Editing a nanobody against a Halomonas urease-associated protein

The starting design is a nanobody that sits across two parts of a urease-associated protein from Halomonas sp. HAL1: a cluster of cysteine-rich loops and the C-terminal tail.

Target: MLQLRPNCECCDKDLPPDAAAVICSFECTFCPECANGVLAGSCPNCGGHFSPRPVRPSHLLDKYPASSERIVKAP

Starting nanobody: QVQLVESGGGLVRTGGSLRLSCAASGSISSINTTKWYRQAPGLQREWIATIFARGLTVYASSVEGRFTGSRENEETVYLYLNNLEPEDTAVYYCEVYDHVVRRYYWGQGTQVTVSS

Computed backbone of the complex, before any changes:
């Protein structure tokens, strides 16, 4: 199941589940600006291409929530 | 079981340099992402760099041109901190996301203190 990750993994901007975003086959998640710009259409982790991230219907997000976890742990 | 250990922090004068390292104590997949964050007392955490599995590194504007990230291997990355300023004083954390197993790993942080 797609996690619907919370941010661009390149520039760190927020990507809520209804935002325009792209994913690779491992679900590395980027904004369209980074994907077309610095990434030049190729995932910097696996080397594969991108597809548009599908939007999960809002009524299903209650049961199957998007990932909100932008993990940073403080002591 | 994977644990991350940040190291290389310390006390340095303005204009000084440090090398931080982020090392895993176990095996991490070759498809992983390492991020560096910092947090000064009383402030929110700040993303400062991302080091991708294939070596591309991107920086926050606050550190671009002064900090350089590099990947040694799947388990170890470095962050070179140059031309340090008192505003860079913070605890520095690394975070790894392993895209194959879909797991986050993080460390306890390493303190960087820049004196004037």
């Amino acid at each position: 199941m797609l996690q619907l990750r919370p941010n661009c993994e390149c520039c760190d901007k927020d990507l809520p589940p209804d935002a325009a975003a792209v994913i690779c086959s491992f679900e590395c998640t980027f904004c369209p600006e980074c994907a077309n710009g610095v990434l030049a259409g190729s995932c910097p982790n696996c080397g594969g291409h991108f597809s548009p991230r599908p939007v999960r219907p809002s009524h299903l997000l209650d049961k199957y929530p998007a990932s909100s976890e932008r993990i940073v742990k403080a002591p | 079981q994977v644990q991350l250990v940040e190291s290389g922090g310390g006390l340095v004068r303005t204009g000084g340099s440090l090398r931080l390292s982020c090392a895993a104590s176990g095996s991490i997949s070759s498809i992983n992402t390492t991020k560096w964050y910092r947090q000064a007392p009383g402030l929110q955490r700040e993303w400062i760099a991302t080091i991708f599995a294939r070596g591309l590194t991107v920086y926050a504007s606050s550190v671009e041109g002064r900090f350089t990230g590099s990947r040694e291997n799947e388990e170890t990355v470095y962050l070179y901190l140059n031309n340090l300023e008192p505003e860079d004083t913070a605890v520095y954390y690394c975070e790894v996301y392993d895209h194959v197993v879909r797991r986050y790993y993080w460390g306890q942080g390493t303190q960087v203190t820049v004196s004037s």

Numbering runs sequentially along each chain, not by an antibody scheme. The binder's CDR loops converge on target Asn45, which hydrogen-bonds with Thr33, His99 and the backbone of Ala53. Binder Phe52 lies against target Glu9, Cys10, Phe30, Pro44 and Asn45, while the framework and part of CDR3 meet the tail.

All structures and binding changes here are computed predictions, not observations. Each mutant is built from, and compared with, the best design so far, the incumbent.

Following Thr33Gly + Val58Lys, the target is predicted to be bound far worse, and no reliable pose emerges. Glycine cannot supply Thr33's side-chain hydrogen bond to target Asn45, and lysine brings a charge to where Val58, in CDR2, touched target Cys10. Either could be responsible.

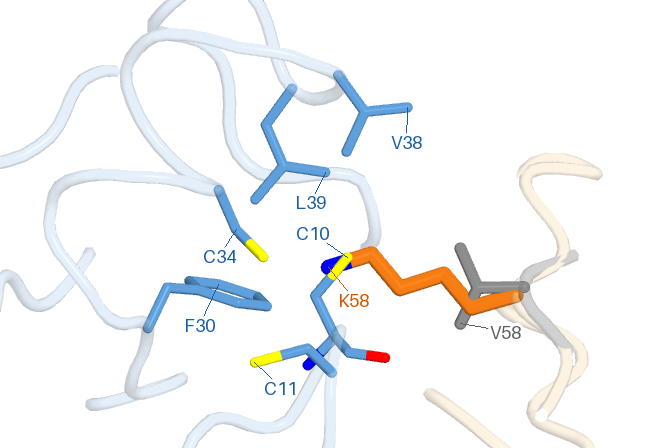
Val58Lys overlaid on the earlier pose near target Cys10, Cys11 and Phe30, with the old side chain gray, the new one orange and the target blue. Here and below, any dashes link polar atoms that lie close in one sampled model; the text goes by what most predictions agree on, which may be fewer bonds.

The computed effect of Phe52His + His99Glu is a large drop in binding, again without a dependable pose. A smaller, polar ring replaces Phe52, and an acid replaces the CDR3 histidine that bonded to target Arg5 and Asn45. Their effects cannot be separated.

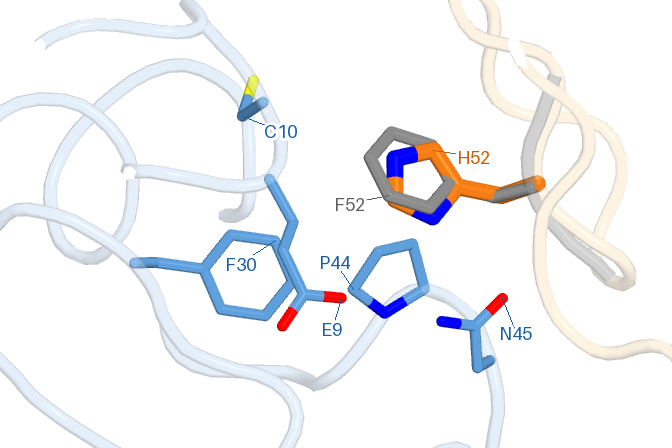
Phe52His overlaid on the earlier pose beside target Cys10, Phe30 and Pro44.

Ala53Pro + Tyr104Arg yields a looser predicted binder. Proline, which has no backbone NH, loses Ala53's hydrogen bond to target Asn45. In CDR3, Arg104 trades contact with target Ile71 for a salt bridge to Glu69 and a bond to the Arg70 backbone. These apparently fail to cover the losses, which include packing on target Val72 and Pro44.

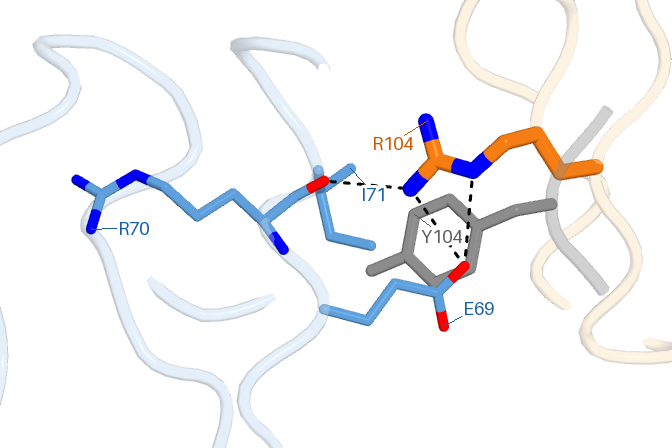
Tyr104Arg with target Glu69, Arg70 and Ile71.

With Arg54Leu + Thr57Val, the binder is expected to hold the target more tightly, and this mutant becomes the incumbent. Leu54, in CDR2, keeps the backbone hydrogen bond to target Pro44 but no longer reaches Cys46 or Gly47. Position 57 has no lasting contact either way, and binder Tyr97 lets go of target Arg5. The contacts do not explain the gain.

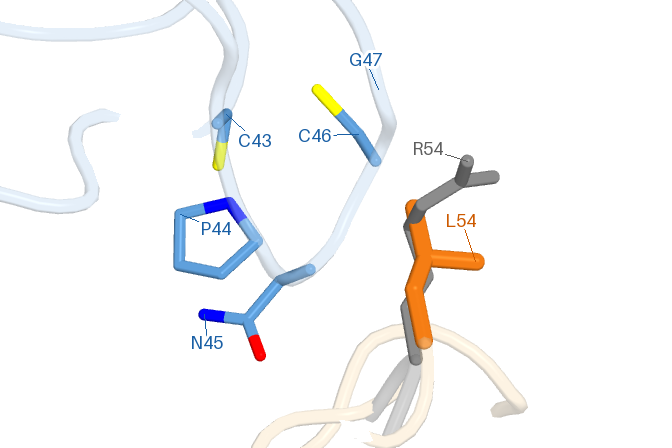
Arg54Leu along the target loop from Cys43 to Gly47.

After Lys35Phe, predicted binding improves, and the edit is kept. The CDR1 lysine only grazed target Asn7, whereas phenylalanine rests on Ile71 and Val72 in the tail. Binder Trp47 also gains contact with target Lys73. A nonpolar side chain probably suits these two greasy neighbors better than a charged one.

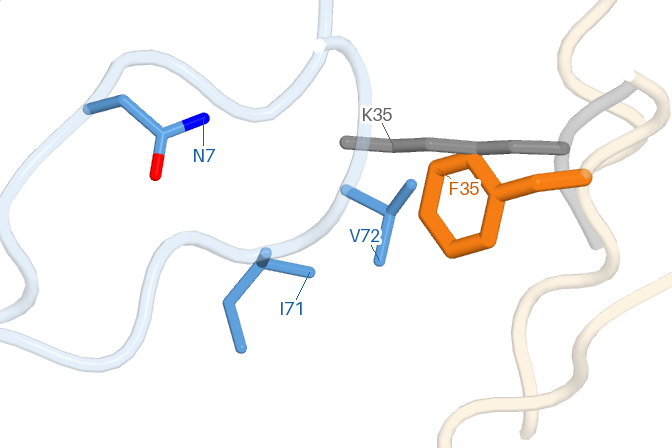
Lys35Phe with target Asn7, Ile71 and Val72.

The modelled effect of Phe35Trp + Phe52Tyr is about neutral, so the incumbent stays. Trp35 covers the same two tail residues and adds a hydrogen bond to the Val72 backbone. Tyr52 bonds to the backbone of target Glu9 but leaves Cys10. Extra hydrogen bonds need not bring a net gain.

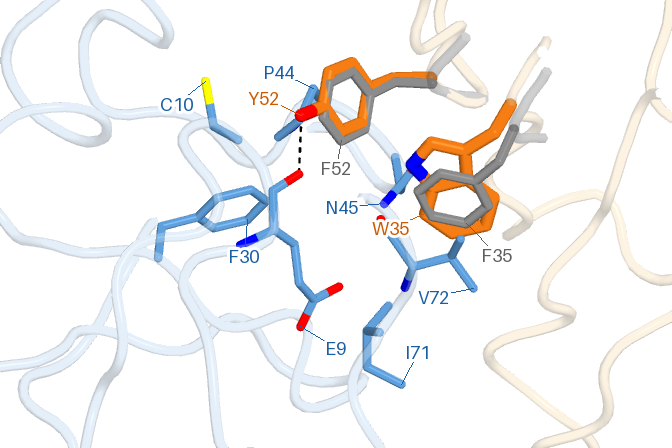
Phe52Tyr and Phe35Trp with target Glu9, Phe30, Pro44, Ile71 and Val72.

Phe35Lys + Tyr104Ser gives weaker predicted binding. Neither new residue keeps a stable contact. Phe35's packing disappears, as do Tyr104's contacts with target Glu69 through Val72, and binder Trp47 slips off Lys73. Removing both rings likely leaves the tail poorly held.

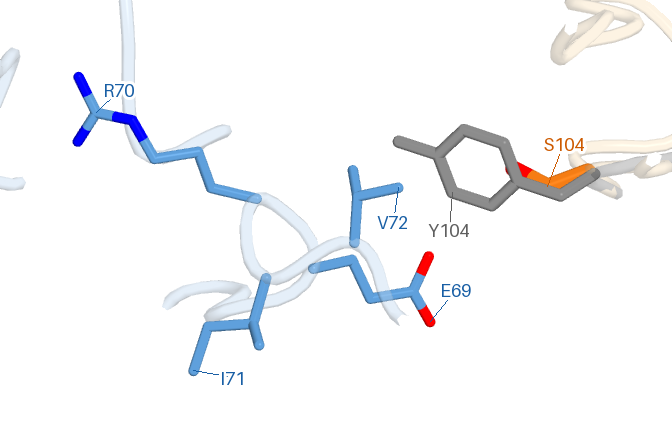
Tyr104Ser beside target Glu69 through Val72.

With Phe35Ile, the binder is expected to bind much as before, and Phe35 stays. Isoleucine reaches only target Ile71, but binder Trp47 shifts from Lys73 to Val72, and Tyr104 bonds to the Ile71 backbone. Position 35 seems to need nonpolar bulk rather than a ring in particular.

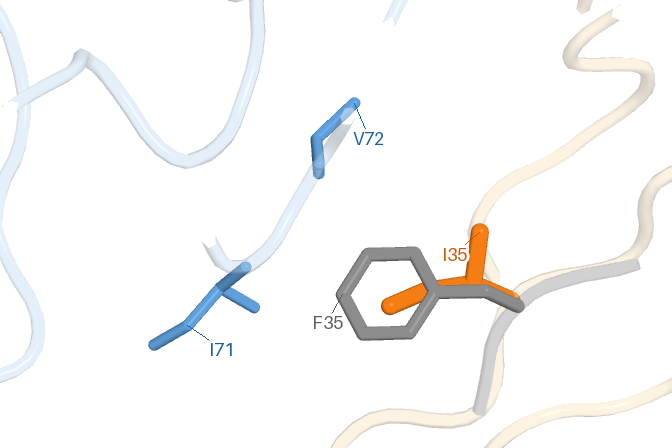
Phe35Ile against target Ile71 and Val72.

Following Phe35Trp + Leu54Phe + Tyr97Phe, predicted binding falls sharply and the pose becomes uncertain. Trp35 was tolerated in another pairing, so suspicion leans toward the bulkier residue beside target Pro44 or the hydroxyl removed from Tyr97, which lay on target Ile71. Neither is tested alone.

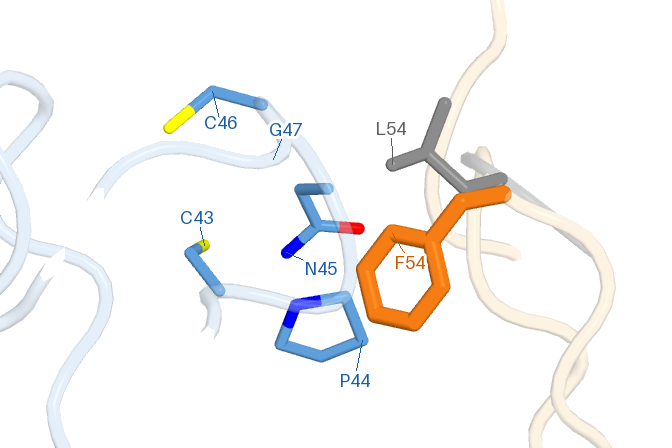
Leu54Phe overlaid on the earlier pose near target Pro44 and Asn45.

The computed effect of Thr33Phe is a large loss of binding. The ring finds target Glu9 and Ile71, but the hydrogen bond to Asn45 is gone, and binder Phe52 loses touch with Asn45 too. This single edit suggests that a small polar side chain is worth more here than added packing.

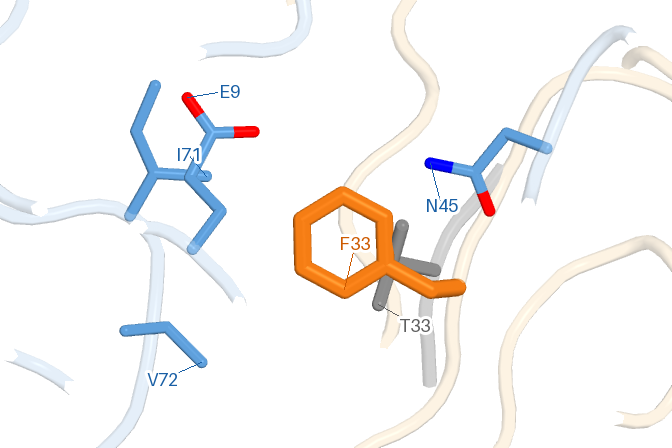
Thr33Phe among target Glu9, Asn45, Ile71 and Val72.

Thr33Leu + Leu54Ser + Val100Met makes a much looser predicted binder, with no trustworthy pose. Serine offers less surface to target Pro44, and methionine lengthens the CDR3 side chain touching Phe26. Leucine cannot replace Thr33's hydrogen bond, which fits the previous result without proving the cause.

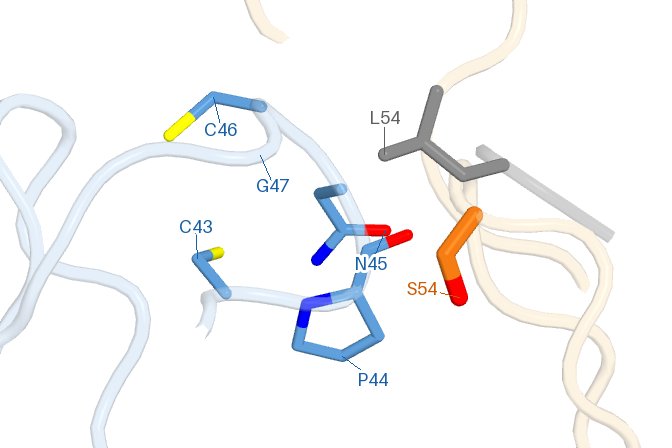
Leu54Ser overlaid on the earlier pose near target Pro44 and Asn45.

With Asn32Ser + Val58Leu + Tyr104Ser, the binder is expected to bind more strongly, and all three edits carry forward. Position 32, in CDR1, only brushes target Asn45 before and after. The longer Leu58 firms up what had become a marginal contact with target Cys10.

Ser104 gives up tyrosine's hold on the tail, yet the tail finds other partners: binder Tyr37 bonds to the Lys73 backbone, Glu95 meets Lys73, and Trp47 moves onto Val72. Ser104 fared badly alongside Lys35, so it may be affordable only while position 35 anchors the tail. No single edit can claim the gain.

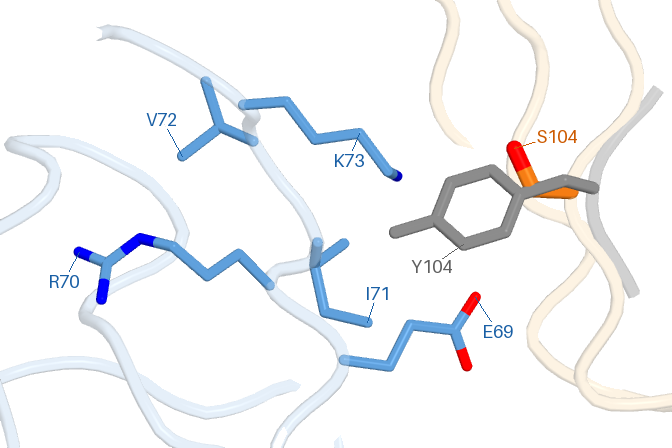
Tyr104Ser beside the target tail from Glu69 to Lys73.

Following Leu54Arg + Tyr97Arg + Val100Pro, the target is predicted to be bound far less well. Arg54 regains target Cys46 and Gly47, and Pro100 still touches Phe26. Arg97 forms a salt bridge with target Glu69 but sits near the positive Arg5, while binder Glu95 and Trp47 lose tail contacts. Repulsion and a loosened tail are plausible causes.

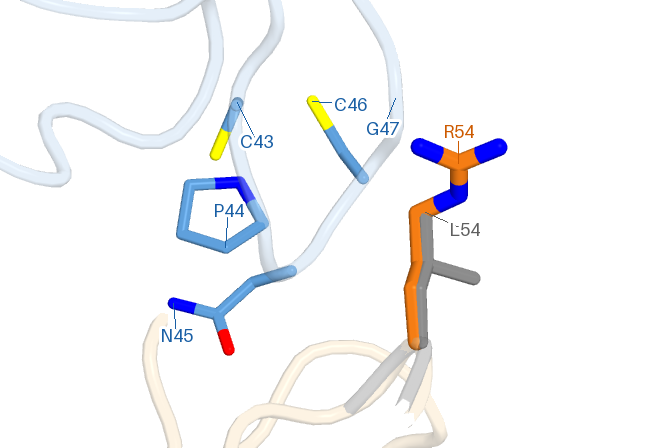
Leu54Arg along target Cys43 to Gly47.

The modelled effect of Ser30Thr + Ala53Gly is negligible, and neither edit is kept. Position 30, in CDR1, remains at the fringe of target Asn45. Glycine loses alanine's packing on Asn45 but, unlike proline, preserves the backbone hydrogen bond, which may be what matters at 53.

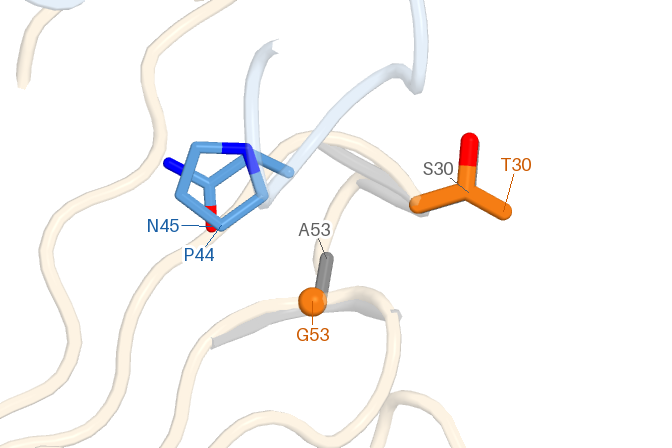
Ala53Gly and Ser30Thr near target Pro44 and Asn45.

Phe52Ile yields a far weaker predicted binder, lacking a credible pose. Phe52 spanned target Cys10, Phe30 and Pro44. Isoleucine is also hydrophobic, so the loss probably reflects shape: a short, branched side chain cannot stand in for a broad, flat ring.

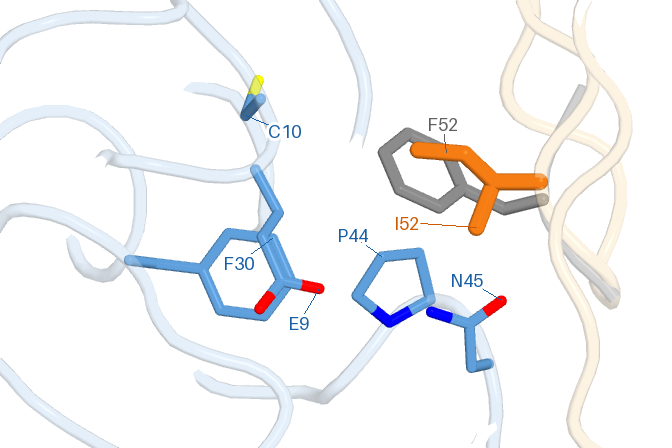
Phe52Ile with target Cys10, Phe30 and Pro44.

With Thr33Gly + Leu56Phe + Arg102Lys, the binder is expected to bind far more weakly, and its pose is unresolved. The edits enlarge a CDR2 residue on target Pro44, alter the CDR3 partner in a salt bridge to Glu27, and again remove Thr33's hydroxyl. That removal is the recurring suspect, though the others may contribute.

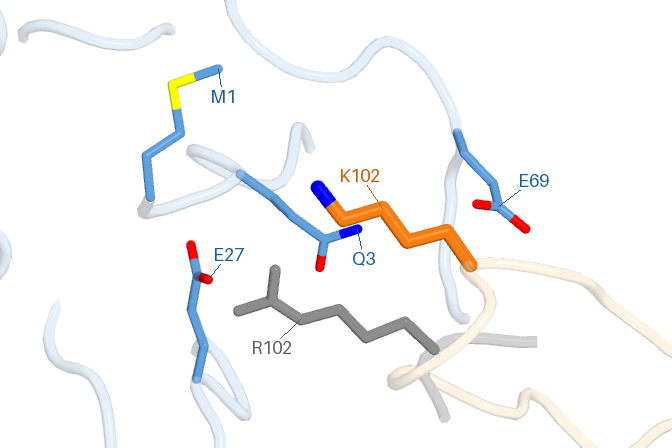
Arg102Lys overlaid on the earlier pose near target Gln3 and Glu27.

The best design overall carries Asn32Ser + Lys35Phe + Arg54Leu + Thr57Val + Val58Leu + Tyr104Ser. It is predicted to bind far better than the start, with a confidently modelled interface.

Final nanobody: QVQLVESGGGLVRTGGSLRLSCAASGSISSISTTFWYRQAPGLQREWIATIFALGLVLYASSVEGRFTGSRENEETVYLYLNNLEPEDTAVYYCEVYDHVVRRSYWGQGTQVTVSS

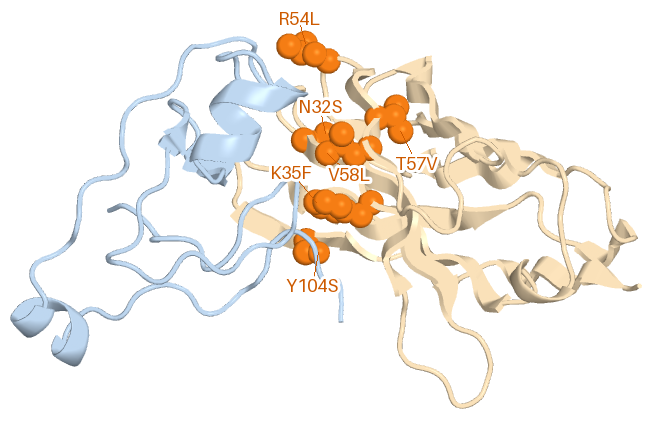
The final complex, with the target pale blue, the binder pale orange and the side chains that differ from the start as orange spheres.

The predictions favor a binder that surrounds target Asn45 with hydrogen bonds, from Thr33, His99 and the backbone at 53. They favor a six-membered aromatic ring at 52 against target Phe30 and Pro44, and a sizable nonpolar residue at 35 against Ile71. Leucines at 54 and 58 suit target Pro44 and Cys10, although each arrived with other edits. Around this core, binder Tyr37, Trp47 and Glu95 hold the tail, and Arg102 pairs with target Glu27.

The clearest things to avoid are replacing Thr33, since every mutant that did so fared far worse, and swapping the ring at 52 for isoleucine. Lysine at 35 is also disfavored. Proline at 53 and arginine at 97 are doubtful on less direct evidence, and neither mutant that added a salt bridge to target Glu69 came out ahead.